Reading the interface between a nanobody and a RelE/ParE-family toxin

Target, a type II toxin-antitoxin system toxin of the RelE/ParE family from Sphingomonadales: MSDSDDFSEIECEFVRDGTEGRVLMSRKIIDEFMALESRKQAQLLSRLQLWGNGVKLTREQFNGNEGRCGGEDDRMLVAVKTNKAMKTRLYGFVRHYREKRTLLLVAMDTAKKQDKANPRILKRAKAEAVSLDERCGEHDEQ
Binder, the starting nanobody, numbered straight along the chain: EVQLVESGGGLVQAGGSLRLSCVASGIIVSHHFMAWYRQPPGNERDWVATILGGSTNYADSVKGRFTVSRDNAKNTLYLQMNSLEPEDTATYYCWDINRDIWGQGTLVTVSS

A model of the two together, with the target as the first chain:
């Protein structure tokens, strides 16, 4: 059996699978994500599953426009969010990878009391998205 | 088809140890986001441990006593449970978070 669930070539881990998409997470943020309080982690995982199944998320759950990342393909940065009380966000971008719509998560913001995105984290997220998108292009021969 | 089959449960005295196994088919365990949960009699399922890549995390109630691990050759997820307490009595389940698939569970009873 081909091991289609191994994403080591782009330094990502496989987090969620759905009928309309898959979710990967950069190894750079795995330890931080795994250290989240369990309620925050569970809420994010639930919203990632909804996204993977093609369920329309509310704006409080998902922001499809956190700005263009730059780089060759100029991907759009997106965010998956907890409720307002938990104030946690996962940043990533969407592309096709291995023939499936894929959300690639590259950064996390755990600031509990901020209503607005942290500009320094956004800048880092966009840079990481460009780097990861380039790795995807190098390994996605289709 | 993905299947998860837990085993290794049983009756053990307080202070004892057990190792639970979750044998998987249809996936490769080391490439998936996996968890252990438990359901005490008459209660809701409670999180026990998670593993993703090389990262693990544990519920406070089991930290230092329980260890999650994997064996790629056997495609098996393990839960090593040491210093068992009567409050650890539950049906233990493994969960493939990627596919949202649960095993059938294995019962652990810890006697005082």

The nanobody meets the toxin on two kinds of surface. One is a strand, E13 to D17, with the acidic residues D3, D5 and D6 just before it. The other is helical, with I30, D31, F33, M34, L45 and Q49. In the starting model, the binder's first loop (I28, H31, H32, F33) covers the acidic stretch and reaches the helices. The second loop (L52, S55, N57) sits around the toxin's M34. The third (I97 to D100) runs along the strand. Every structure and every outcome here is computed: we are told how binding is predicted to change, and nobody has measured it. Each mutant is compared with the current lead, which at first is the starting design.

Does S to L at position 55 give this binder better affinity for the toxin than the current lead has? S55, in the second loop, hydrogen-bonds to the toxin's D31 and rests against M34. No, the predicted affinity is far poorer, and the lead stays. The model cannot place L55 reliably. Leucine is bulkier and its side chain cannot hydrogen-bond, so the link to D31 is probably missed.

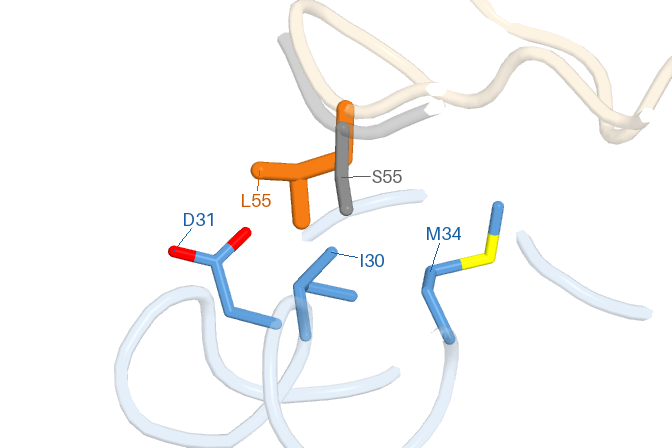
S55L laid onto the earlier design's pose, with the old side chain in gray, the new one in orange, and the toxin's I30, D31 and M34 in blue. Each close-up shows one of several predicted models, with close polar atoms joined by dashes; the text counts only contacts that most of the models share.

Would you expect G to W at position 26 to help this binder engage the toxin? G26 opens the first loop and has no steady contact of its own. No, it should hinder engagement badly, so the swap is dropped. W26 finds no steady contact either, but the whole pose shifts. The binder's F33 gains the toxin's I30, and Y37 gains M34 and Q41, while I28 and H31 lose D3 and H32 loses D5. The likely culprit is size: a very large side chain where there was almost none.

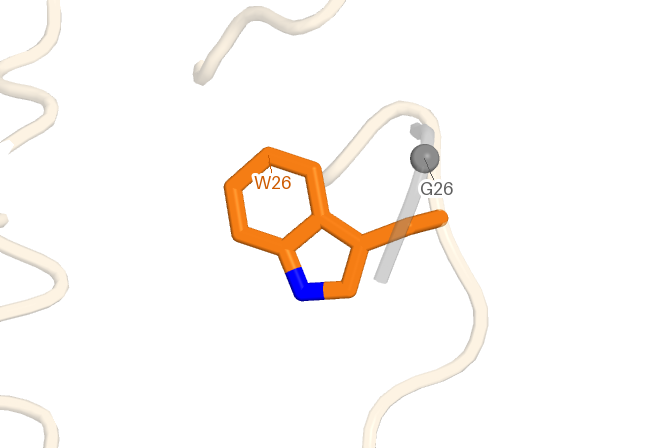
G26W, with the old binder laid onto the new pose; no toxin residue is close enough to be drawn.

Now L to I at position 52, in the second loop, where L52 packs against the toxin's E13, I30 and M34. Is this mutant a gain or a loss for binding, in your view? Seemingly a loss, by prediction, and the lead is kept. I52 holds I30 and M34 but lets go of E13. Nearby, the binder's F33 trades M34 and L45 for E13 and I30, and H32 loses F14. The two side chains are equally greasy and equal in size, so the difference is probably one of shape.

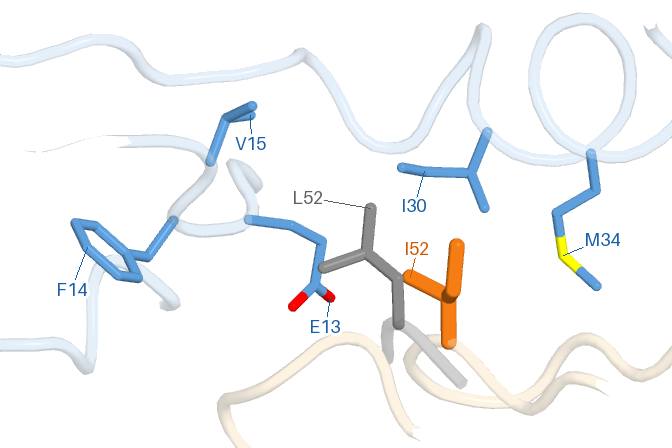
L52I beside the toxin's E13, F14, V15, I30 and M34.

Does a mutant with two swaps, S to M at position 55 and N to L at position 98, hold on to the toxin more tightly? S55 has the contacts already described. N98, in the third loop, hydrogen-bonds to the backbone of F14, packs on F14 and V15, and pairs backbone to backbone with D17. Seemingly not; the predicted grip loosens greatly, and neither swap is kept. M55 has no steady contact. L98 touches D5, F14 and R16, but both of N98's hydrogen bonds are gone. Leucine's side chain cannot replace the one to F14, which may be part of the cost, though the two swaps cannot be separated here.

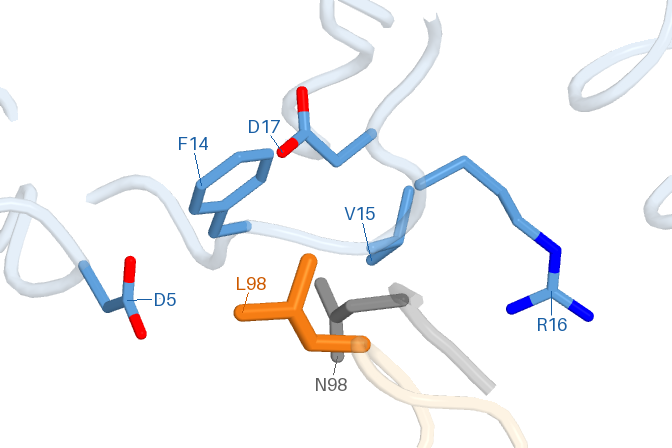
N98L, from the double mutant, beside the toxin's D5, F14, V15, R16 and D17.

Would you expect I to N at position 97 to destabilise the complex? I97 uses its backbone to hydrogen-bond to the toxin's R16, and its side chain packs on R16 and L45. No, predicted stability stays about the same, and with no gain the lead is unchanged. N97 keeps the backbone bond to R16, gives up the packing, and hydrogen-bonds to the backbone of V15. The new polar contact perhaps pays for the lost greasy one.

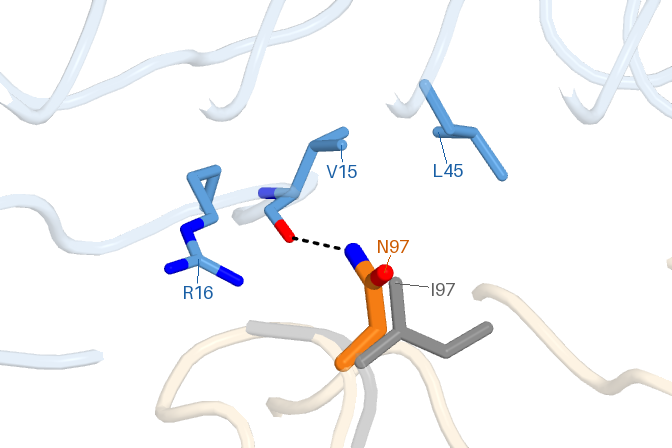
I97N beside the toxin's V15, R16 and L45.

Take two neighbours in the first loop together, H to L at position 32 and F to M at position 33. H32 hydrogen-bonds to the toxin's D5 and packs on D5 and F14; the binder's F33 packs on V15, F33, M34 and L45. Is this mutant better, worse, or the same as the current lead? Better, says the prediction, and it becomes the new lead. L32 keeps only F14, and M33 only L45. Elsewhere, T50 now packs on M34, N98 adds a hydrogen bond to the backbone of V15, and R99 trades packing on D17 for F14. Greasy leucine plausibly suits F14, but the pair was not split, so neither swap can claim the gain.

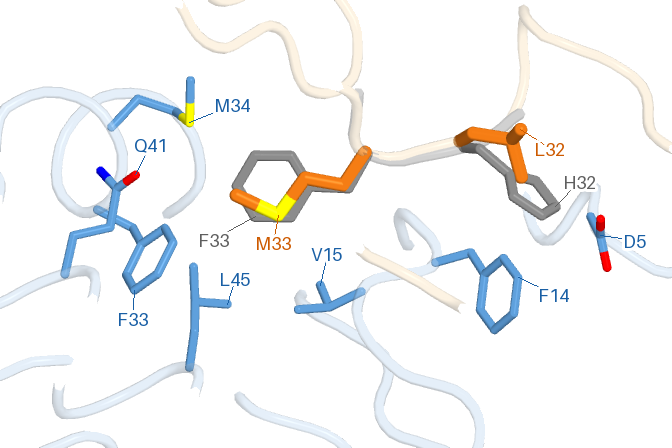
H32L and F33M beside the toxin's D5, F14, V15, F33, M34, Q41 and L45.

Does H to R at position 31 give better affinity than this new lead has? H31 hydrogen-bonds to the toxin's D3 and packs on D3, D5 and D6. No, poorer affinity is predicted, and the lead stands. R31 still packs on all three and forms salt bridges with D3 and D6, which looks like an improvement on paper. Yet the binder's R99 loses its salt bridge with D17, so the new charge may be paid for elsewhere.

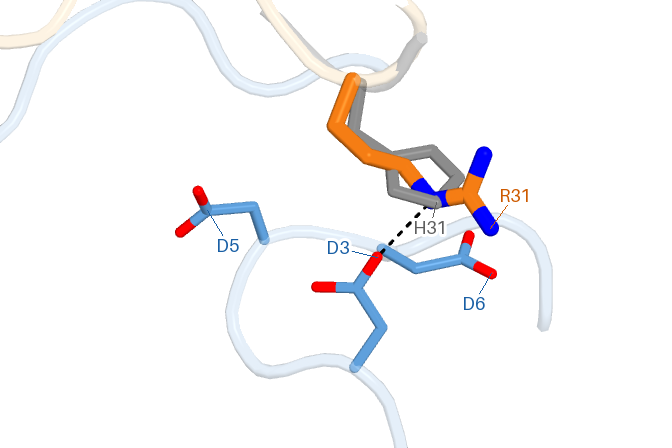
H31R beside the toxin's D3, D5 and D6.

Would you expect I to K at position 97 to help the binder engage the toxin? In the current lead, I97 packs on L45 and keeps its backbone hydrogen bond to R16. No, it should hinder engagement severely, and it is not adopted. K97 retains the backbone bond but loses L45. N98 loses its packing on V15 and its backbone pairing with D17, and R99 loses F14. Lysine's positive charge probably sits badly near the toxin's R16, a problem that neutral asparagine did not have.

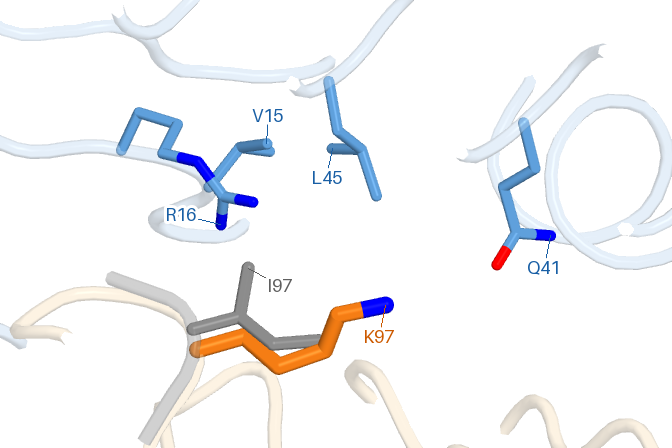
I97K beside the toxin's V15, R16, Q41 and L45.

Next come G to K at position 53 and N to E at position 98, made together. G53 only grazes the toxin's E13, while N98 hydrogen-bonds to the backbone of F14 and V15, packs on both, and pairs with the backbone of D17. Is the mutant a gain or a loss? Seemingly a heavy loss, as modelled, so the lead remains. Neither new side chain can be placed with any confidence. A negative glutamate close to D17 may be repelled, but the share of each swap is unknown.

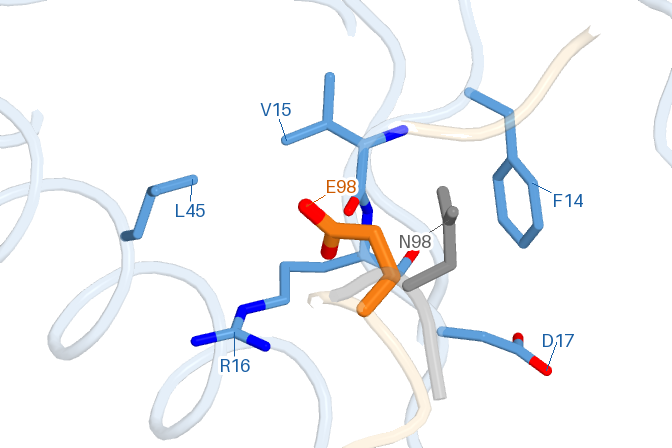
N98E, from the double mutant, laid onto the earlier design's pose beside the toxin's F14, V15, R16, D17 and L45.

Does the mutant with T to I at position 50 and T to V at position 56 hold on more tightly? T50 packs on the toxin's M34, and T56 lightly brushes the same residue. Seemingly not; its predicted grip is much weaker, and both swaps are discarded. I50 and V56 touch M34 just as the threonines did. The contacts do not explain this result.

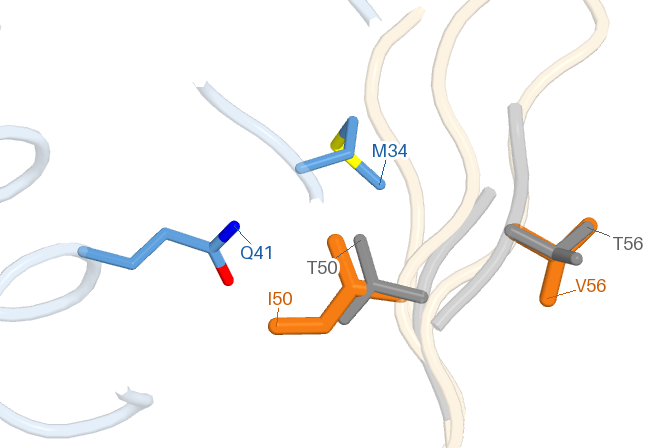
T50I and T56V beside the toxin's M34 and Q41.

Would L to M at position 52, combined with D to Y at position 100, destabilise the complex? L52 packs on E13, I30 and M34; D100, late in the third loop, just reaches Q49. Yes, strong destabilisation is predicted, and the lead holds. M52 keeps all three contacts, and Y100 even gains packing and a hydrogen bond with R16. But N98 loses its backbone pairing with D17, and R99 its salt bridge there. Tyrosine's bulk may disturb its neighbours, although the mutant does not isolate it.

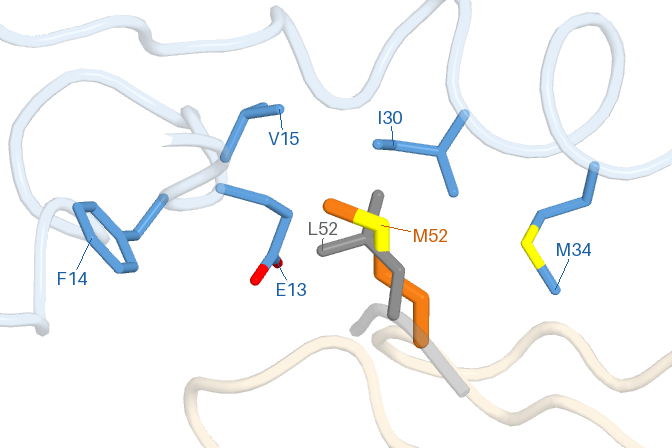
L52M, from the double mutant, beside the toxin's E13, F14, V15, I30 and M34.

Is the mutant with G to P at position 53 better, worse, or the same? G53 still only grazes E13. Worse, and by a wide margin in the prediction, so glycine stays. P53 brushes E13 and R27, but the pose shifts: M33 gains E13, I30 and M34, while H31 loses D5 and D6 and L32 loses F14. Proline is larger and more rigid than glycine, which may be what moves the binder.

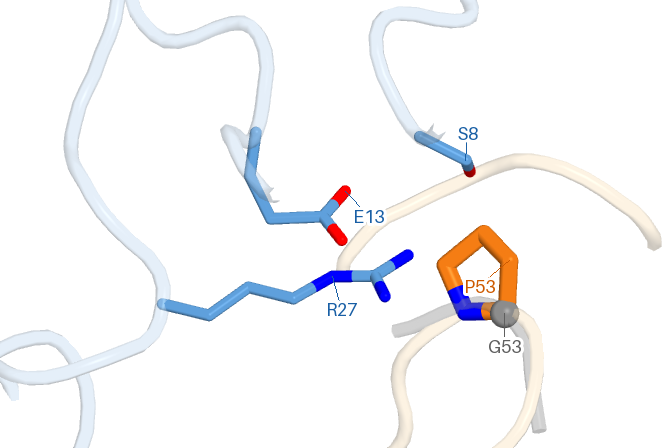
G53P, with the old binder laid onto the new pose, beside the toxin's S8, E13 and R27.

Does L to Y at position 32 give better affinity than the current lead has? L32 packs on the toxin's F14. No, far poorer affinity is expected, and leucine is retained. Y32 leaves F14 and merely skims M1, S2 and D5. The pose shifts again: H31 loses D5 and D6, M33 swaps L45 for I30, and Y37 picks up hydrogen bonds to Q41 and the backbone of M34. Tyrosine is aromatic but larger and more polar, and probably does not fit where leucine did.

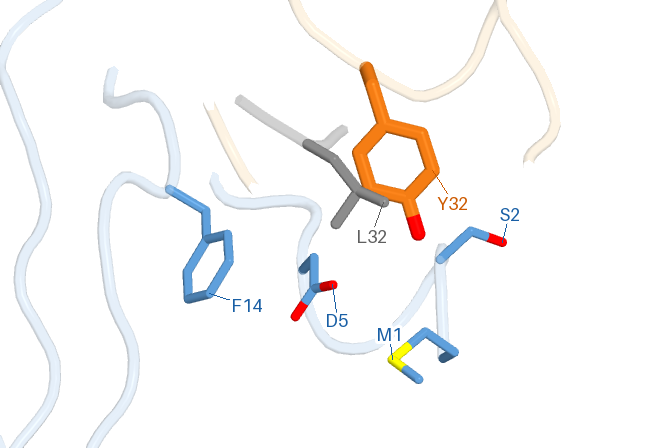
L32Y beside the toxin's M1, S2, D5 and F14.

Would you expect N to T at position 98 to help the binder engage the toxin? N98 has the same contacts as before: the backbone of F14 and V15, packing on both, and the pairing with D17. Yes, it should help, and this mutant is the new lead. T98 keeps every one of those contacts and adds packing on R16. L32 also gains D5, while R99 loses F14. Threonine is small, can still hydrogen-bond, and carries a greasy methyl group, a mix that seems to suit this strand.

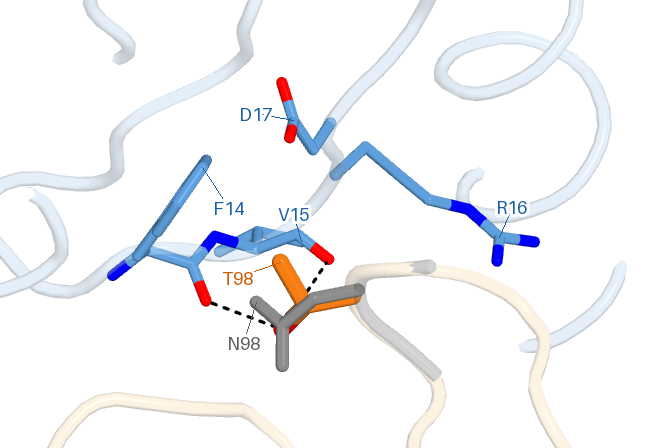
N98T beside the toxin's F14, V15, R16 and D17.

With the lead changed, L to I at position 52 comes round again. L52 now packs on V15 as well as E13, I30 and M34. Gain or loss? Seemingly a large loss, by prediction, and leucine stays. I52 keeps E13, I30 and M34 but drops V15, and I28 loses M1. As before, the shape of the side chain is the likely issue.

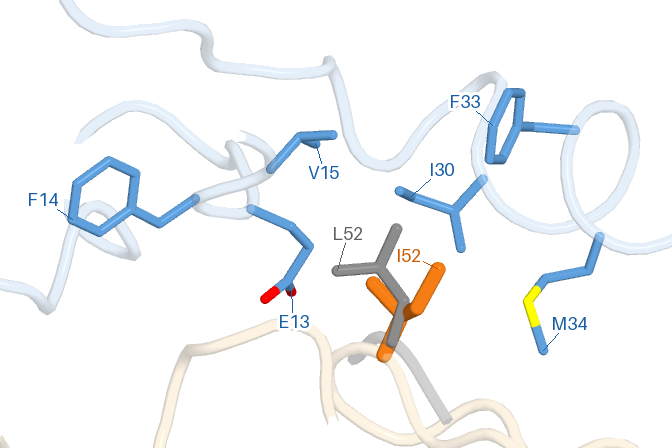
L52I beside the toxin's E13, F14, V15, I30, F33 and M34.

The best design is therefore the lead carrying H32L, F33M and N98T, predicted to bind far better than the starting nanobody: EVQLVESGGGLVQAGGSLRLSCVASGIIVSHLMMAWYRQPPGNERDWVATILGGSTNYADSVKGRFTVSRDNAKNTLYLQMNSLEPEDTATYYCWDITRDIWGQGTLVTVSS

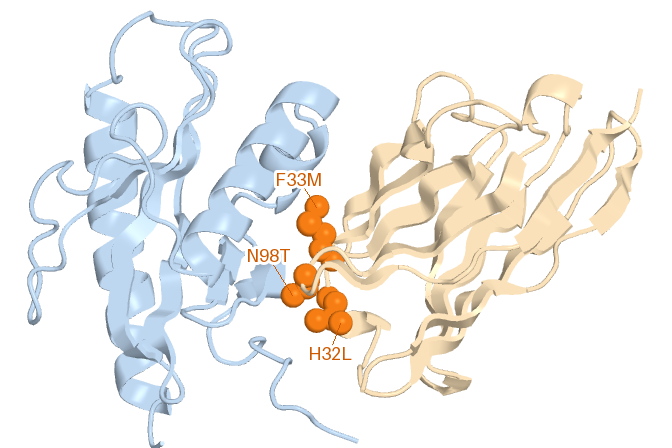
The whole final complex, toxin in pale blue and binder in pale orange, with the side chains that differ from the start as orange spheres.

What does this toxin want from a binder? Along the strand, the predictions favor a small, polar side chain at position 98 that bonds to the backbone of F14 and V15; threonine beats asparagine, while leucine and glutamate fared badly, though only in company. Position 97 tolerates isoleucine or asparagine, but not lysine near R16. Against the helices, they favor leucine at 52, since isoleucine lost both times, and serine at 55, bonded to D31. At 32, leucine against F14 is preferred to tyrosine; its advantage over histidine was seen only alongside methionine at 33. Facing the acidic stretch, histidine at 31 did better than arginine, so extra positive charge is not automatically a gain. R99, in salt bridges with D5 and D17, and N57, bonded to the backbone of M34, were never changed and look worth keeping. Avoid bulk at glycine 26 and proline at glycine 53, and be wary of altering T50, T56 or D100, whose swaps failed only in pairs.